Target, putative xanthine dehydrogenase subunit A from bacteria: MQAEIYREIARALERGEPLALATVARTRGSTPRKTGAKMVVRADGSFFGTIGGGCGEAEVWQAAMDVLQDGKPRIVTVDLTEPTSGEDKICGGVMDVFVERIG

Starting minibinder and first template: GARELQRQIEALAAEVRRWVAGQGFSQDTAQIIDVLLFVFENVNLRKTLIFKRLAMADIRQRLREAGKDEAFRELERFIERLTGLARAKHRALQ

Here is the predicted structure of the unmutated complex.
């Protein structure tokens, strides 16, 4: 986990800007990232960090936008075992991603 | 008053930064601690407590993996002192 995620969270808190924070809470099987991986999503839809190296991030991003809208935390189960990924990404396993509003 | 408590927070944060510099923590761990101290110095109590829980959980795991559990306990004591000052500052601003 990178200090840069924490810098981004701290800047947003100082400025009074809301963020959604997605954290991998649990994994099963071979996932691209492990428990504790984080991604932040800003109100304008931009994001920083990663929870799956591209895999499943659109689903988590949408949950984060919903969290920003209503303030209600969500758990997203991302199943990467299905053949929905493109090209040369290595995606697999299942992860539970906790998404909460910060700010 | 609240200005005196802010000065005390800043002084204790500086003490923690000096202590961190002597511990041999990884750069990433030391940087996370530095951000946590920045939050104590610049962010209101409610948001600071949210950030503290996130950062301390990560720091604990990192220090455990590095075999530095005693250093984490020392850090935890520093952070609880900072938390006490932040609560006092919050009360003074009411």
């Amino acid at each position: 986990m990178q200090a840069e995620i924490y810098r981004e969270i701290a800047r947003a808190l100082e400025r009074g800007e809301p963020l959604a924070l997605a954290t991998v809470a649990r994994t099963r099987g071979s996932t691209p990232r492990k428990t504790g991986a984080k991604m932040v999503v800003r109100a304008d839809g931009s994001f920083f960090g990663t929870i799956g190296g591209g895999c499943g991030e659109a689903e988590v991003w949408q949950a984060a936008m919903d969290v920003l809208q209503d303030g209600k935390p969500r758990i997203v189960t991302v199943d990467l075992t299905e053949p929905t990924s493109g090209e040369d990404k290595i995606c697999g396993g299942v992860m539970d991603v906790f998404v909460e509003r910060i700010g | 008053g609240a200005r005196e408590l802010q000065r005390q927070i800043e002084a204790l944060a500086a003490e923690v930064r000096r202590w961190v510099a002597g511990q041999g923590f990884s750069q990433d761990t030391a940087q996370i601690i530095d951000v946590l101290l920045f939050v104590f110095e610049n962010v209101n109590l409610r948001k600071t407590l949210i950030f503290k829980r996130l950062a301390m959980a990560d720091i604990r795991q990192r220090l455990r993996e590095a075999g530095k559990d005693e250093a984490f306990r020392e850090l935890e004591r520093f952070i609880e002192r900072l938390t006490g000052l932040a609560r006092a500052k919050h009360r003074a601003l009411q």

All structures and effects came from computational predictions of the interface, and none was tested experimentally.

## Mutant 1: K47M

K47M, in the binder's third helix, ranked lower than the template and was dropped. Lys47 had rested against target Leu13. With methionine there, the binder could not be placed reliably, so the cause remained unclear.

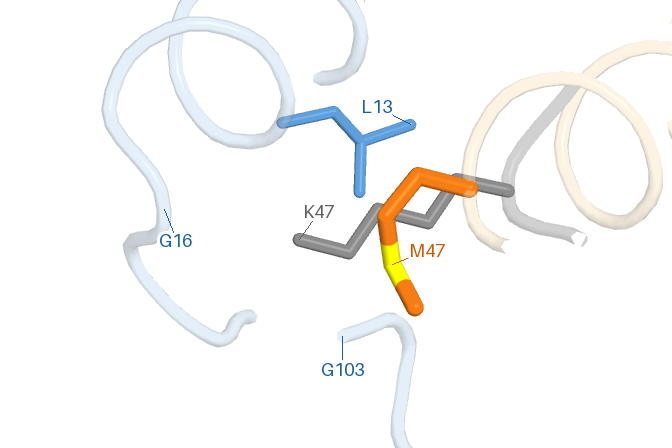
K47M with target Leu13, Gly16 and Gly103, showing the old side chain in gray, the new one in orange and target residues in blue. Only one of the repeated predictions is pictured each time, with dashes for its possible hydrogen bonds; the description keeps to bonds found in a majority of the models.

## Mutant 2: F51M

F51M gave a far better predicted binder, which became the template. Both side chains reached from helix 3 to target Tyr6, Ile9, Ala10 and Leu13, and binder Ile50 now met target Ile102. Flexible methionine may have fitted this hydrophobic patch more easily than a rigid ring.

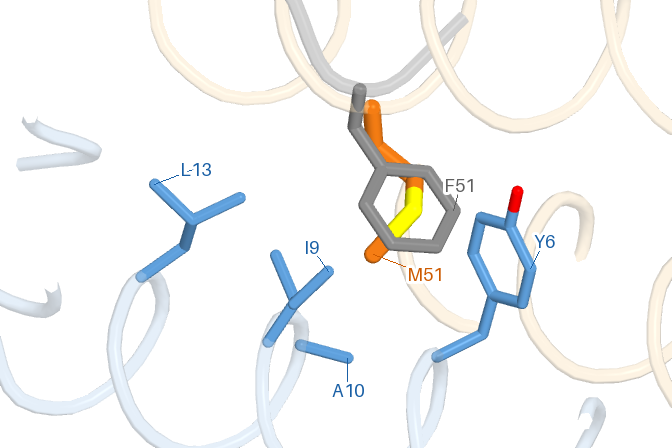
F51M with target Tyr6, Ile9, Ala10 and Leu13.

## Mutant 3: V43R

The predicted effect of V43R, in the loop between helices 2 and 3, was strongly negative. Arginine kept valine's packing on target Glu14 and added a salt bridge to it. However, binder Asp28, Val35 and Phe38 lost contacts with target Ala3, Arg7 and Glu14, respectively, suggesting that the long side chain displaced helix 2.

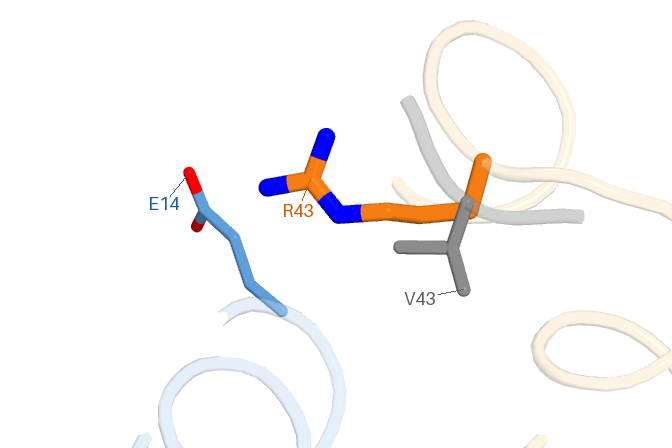
V43R beside target Glu14.

## Mutant 4: V35G

V35G, in helix 2, made a poorer predicted binder. Valine had leaned on target Tyr6 and Arg7, whereas glycine only grazed Ala10, and binder Met51 lost target Ile9 and Ala10. Glycine probably left a gap and may also have loosened the helix.

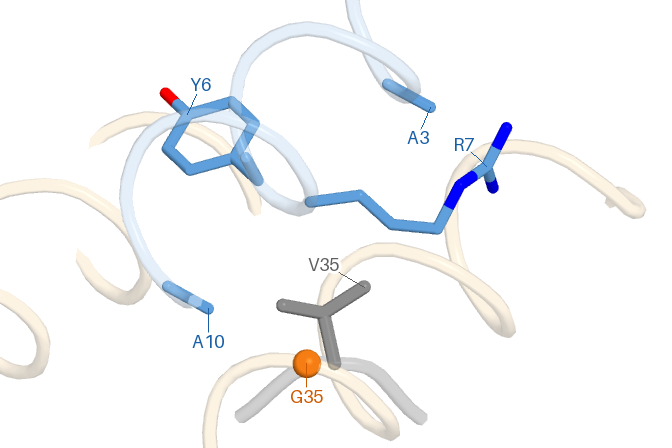
V35G with target Ala3, Tyr6, Arg7 and Ala10.

## Mutant 5: V35A

V35A ranked higher and was carried forward. Alanine still reached target Tyr6, while binder Asp28, Phe38 and Val43 gained packing on target Ala3, Ala10 and Leu13, respectively. Some contacts were lost, including hydrogen bonds to the target backbone, but a methyl group plausibly let helix 2 settle more snugly.

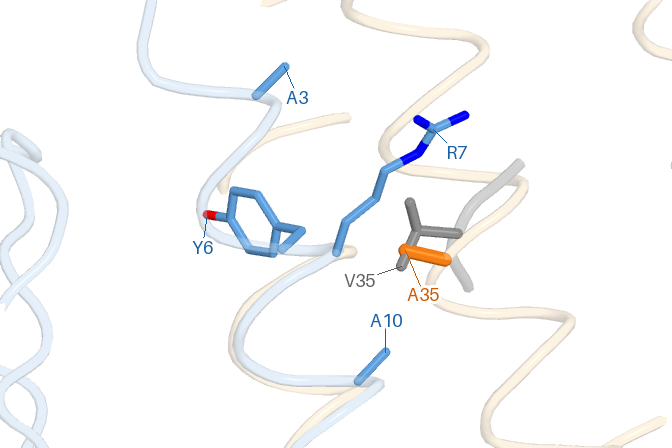
V35A with target Ala3, Tyr6, Arg7 and Ala10.

## Mutant 6: I50Q

The helix 3 replacement I50Q had a positive predicted effect and entered the template. Isoleucine had packed against target Ile102. Glutamine instead hydrogen-bonded to the backbone of the flanking Arg101 and Gly103, and binder Lys47 also reached Gly103. The amide seemed to suit the free backbone groups at the target's C-terminal end.

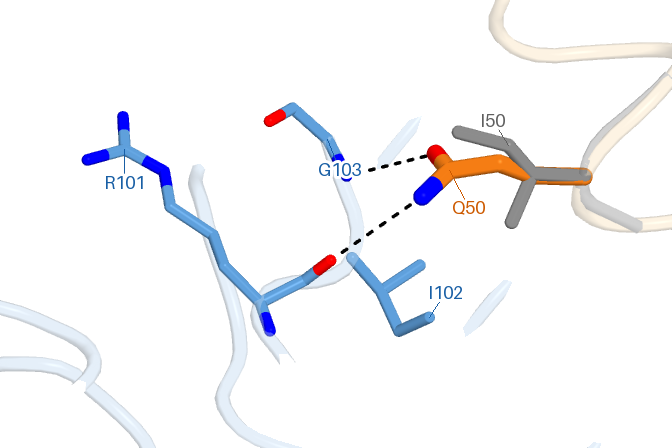
I50Q beside target Arg101, Ile102 and Gly103.

## Mutant 7: A35V

Restoring valine with A35V ranked lower, so alanine stayed. Both residues touched target Tyr6 and Arg7 in this template. Binder Asp28 and Met51 gained contacts, but Phe38 lost target Ala10, consistent with a branched side chain propping up part of helix 2.

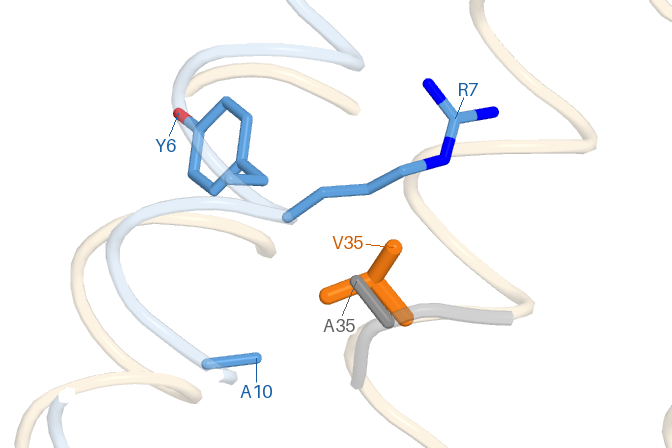
A35V with target Tyr6, Arg7 and Ala10.

## Mutant 8: Q31E

Q31E, in helix 2, left the ranking about the same and was not kept. Glutamine had only brushed target Ala3, while glutamate formed a salt bridge with target Arg7. The cost of drawing both charges away from water may have offset their attraction.

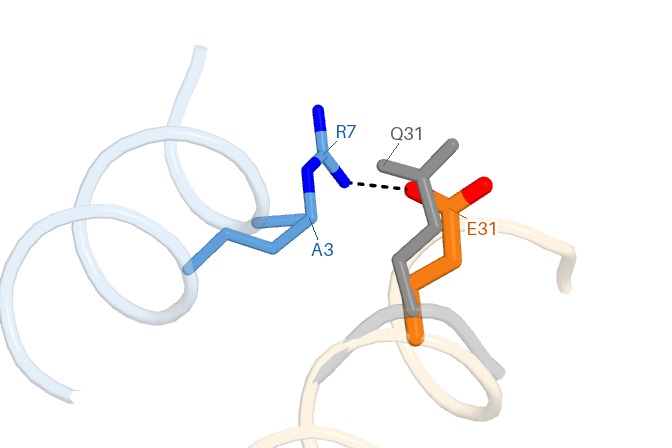
Q31E near target Ala3 and Arg7.

## Mutant 9: A35F

A35F produced a far poorer predicted binder. Alanine had fitted against target Tyr6 and Arg7, but the mutant yielded no trustworthy arrangement of the complex. Since even valine had ranked below alanine, the ring was probably too large for the space.

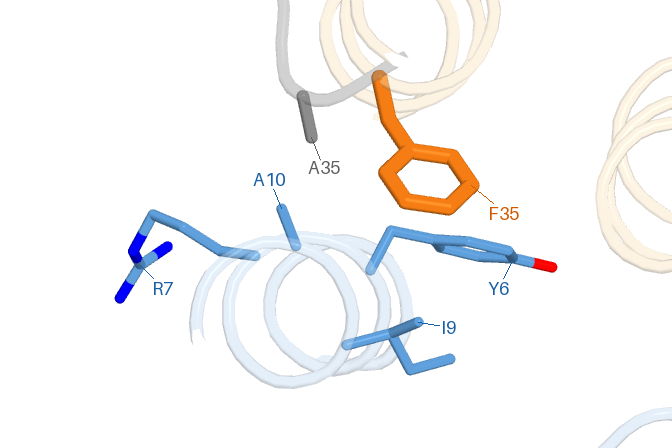
A35F with target Tyr6, Arg7, Ile9 and Ala10.

## Mutant 10: K47W

The predicted effect of K47W was neutral, and lysine was retained. Tryptophan lay against target Leu13 and Gly103, just as lysine had. A positive charge therefore seemed dispensable here, which left the earlier methionine result unexplained.

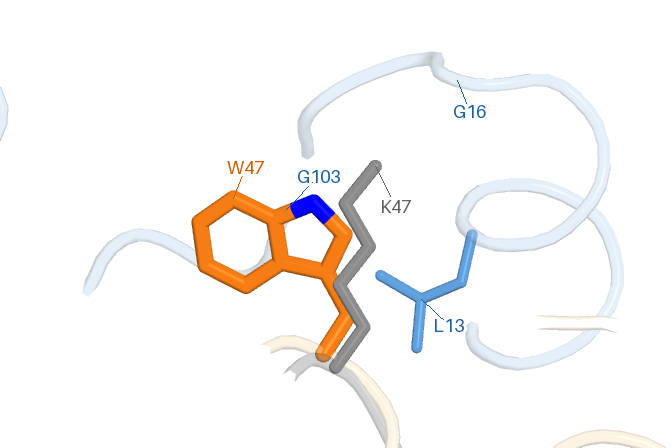
K47W with target Leu13, Gly16 and Gly103.

## Mutant 11: L54R

L54R, in helix 3, ranked far lower. The residue's backbone hydrogen bond to target Tyr6 survived, but leucine's packing on target Leu21 and Ile102 gave way to a salt bridge with Glu100. That charge pair apparently could not make up for the lost hydrophobic contact with the target's strands.

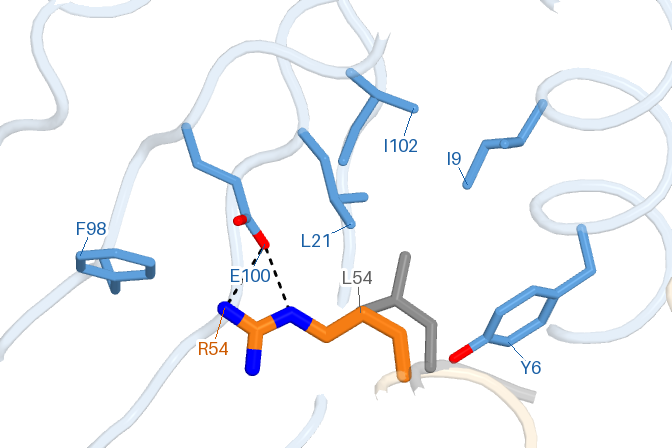
L54R with target Tyr6, Ile9, Leu21, Phe98, Glu100 and Ile102.

## Mutant 12: D58V

D58V, further along helix 3, ranked about level with the template and was set aside. Valine kept aspartate's packing on target Tyr6 without its hydrogen bond, and binder Leu54 and Ala55 also lost contacts with that tyrosine. A hydrogen bond gained between binder Asp28 and the backbone of target Ala3 may have compensated.

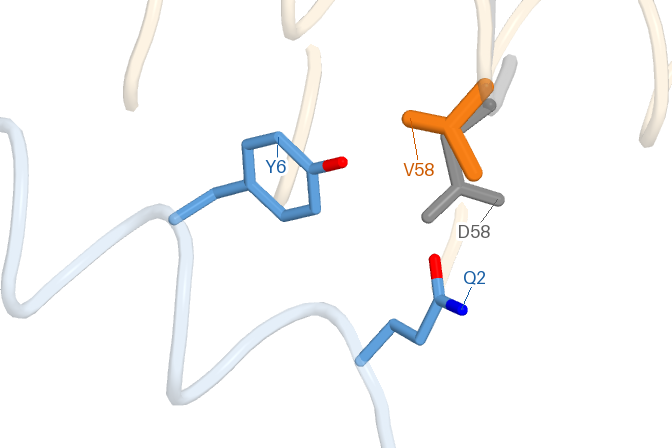
D58V near target Gln2 and Tyr6.

## Mutant 13: A55M

A55M, also in helix 3, had a large negative predicted effect. Methionine touched target Tyr6 as alanine had, but the backbone of binder Leu54 lost its hydrogen bond to that residue, while packing appeared elsewhere. D58V had lost the same bond without penalty, so crowding around the tyrosine seemed a likelier cause.

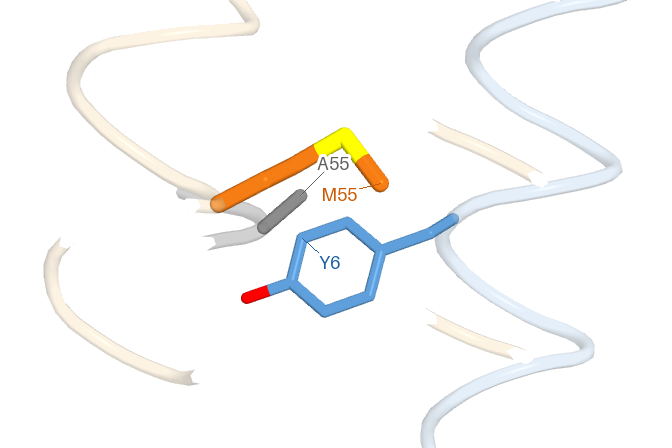
A55M beside target Tyr6.

## Mutant 14: I32R

With I32R in helix 2, the design ranked far lower. Isoleucine had covered target Ala3 and Tyr6, and the mutant's position on the target was uncertain. A long, charged side chain was presumably hard to bury against this largely nonpolar surface.

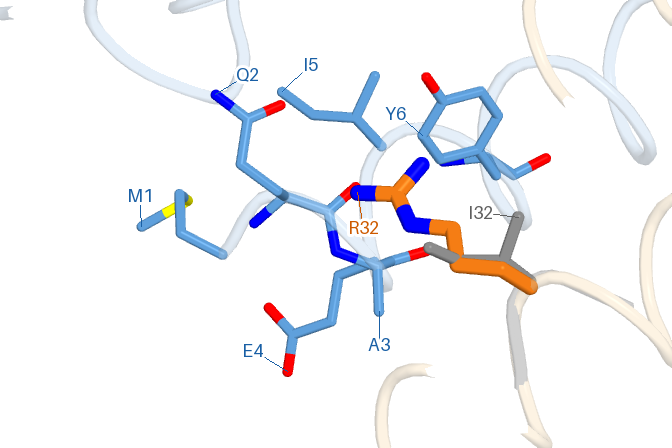
I32R laid onto the template's pose, with target Met1 through Tyr6.

## Mutant 15: D58N

D58N made little predicted difference, so aspartate remained. Asparagine still packed against target Tyr6 but hydrogen-bonded to target Gln2 instead, and binder Leu54 again lost its backbone bond to the tyrosine. Together with D58V, this suggested that position 58 needed neither its charge nor its original hydrogen bond.

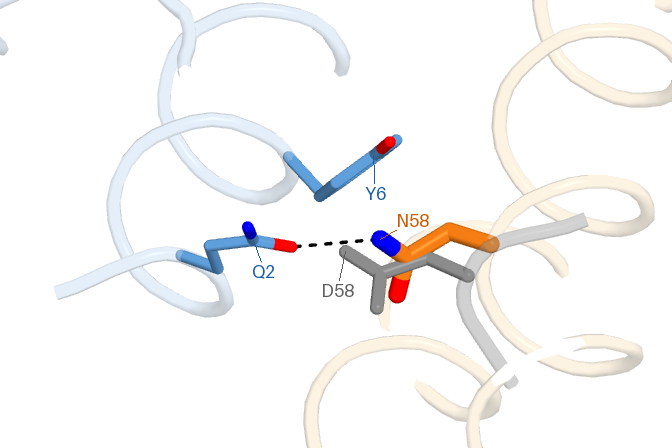
D58N near target Gln2 and Tyr6.

## Mutant 16: Q50N

Q50N was a poorer predicted binder than the template. Glutamine's hydrogen bonds to the backbone of target Arg101 and Gly103 disappeared, leaving only a faint contact with Ile102. Asparagine carries the same amide on a side chain one carbon shorter, so reach was the likely limitation.

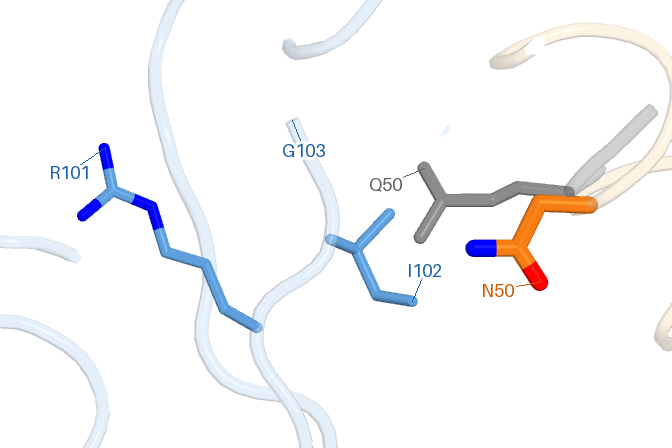
Q50N beside target Arg101, Ile102 and Gly103.

## Mutant 17: R62Q

The predicted effect of R62Q, in helix 3, was positive, and the replacement was kept. Both side chains only skimmed target Gln2, but binder Asp28 gained packing on target Met1 and Gln2 and a hydrogen bond to the latter's backbone. The benefit seemed indirect, perhaps from removing bulk or positive charge near the target's N-terminus.

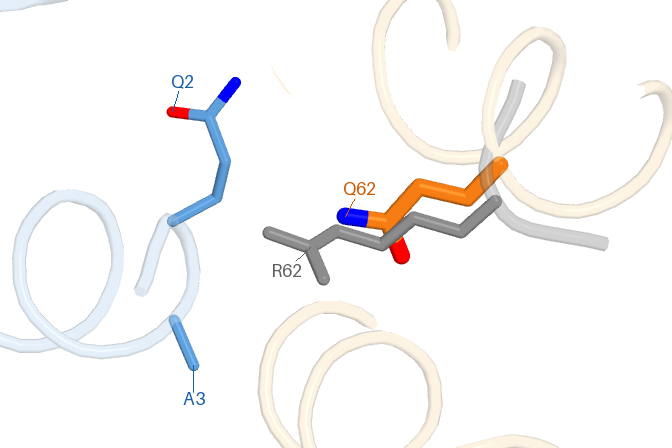
R62Q near target Gln2 and Ala3.

## Final design

The best design combined V35A, I50Q, F51M and R62Q. It ranked far higher than the start, and its interface was predicted with confidence.

Final sequence: GARELQRQIEALAAEVRRWVAGQGFSQDTAQIIDALLFVFENVNLRKTLQMKRLAMADIRQQLREAGKDEAFRELERFIERLTGLARAKHRALQ

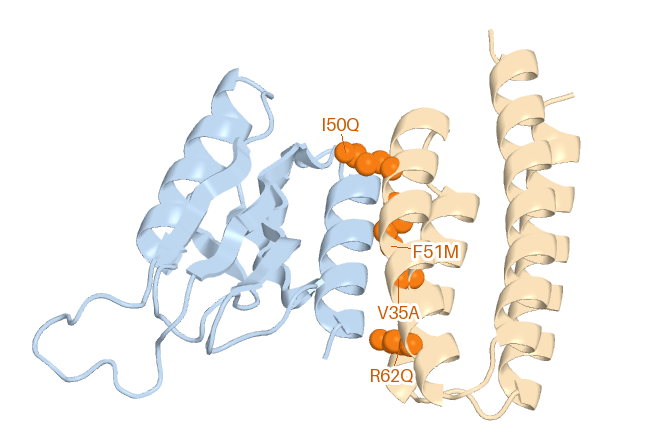
The final complex, with the target in pale blue, the binder in pale orange and side chains that differ from the start as orange spheres.

## What the predictions favored

The predictions favored close nonpolar packing along the target's N-terminal helix, especially around Tyr6. On the binder, this meant isoleucine at 32, flexible methionine at 51, and alanine at the apparently tight positions 35 and 55. Binder Leu54 extended the hydrophobic patch to target Leu21, while binder Phe38, Val39 and Val43 covered target Ala10, Leu13 and Glu14.

At the edges, the preferred binder had glutamine at 50, long enough to hydrogen-bond to the target's C-terminal backbone, and glutamine rather than arginine at 62, with Asp28 engaging the target's N-terminal backbone. Positions 31 and 58 tolerated the replacements tried, and 47 accepted tryptophan, although methionine ranked lower in the starting template.

The predictions disfavored extra bulk at binder positions 35 and 55, glycine at 35, a shorter amide at 50, and arginine at 32, 43 or 54. No replacement that formed its own new salt bridge ranked higher, and those that also sacrificed packing ranked far lower.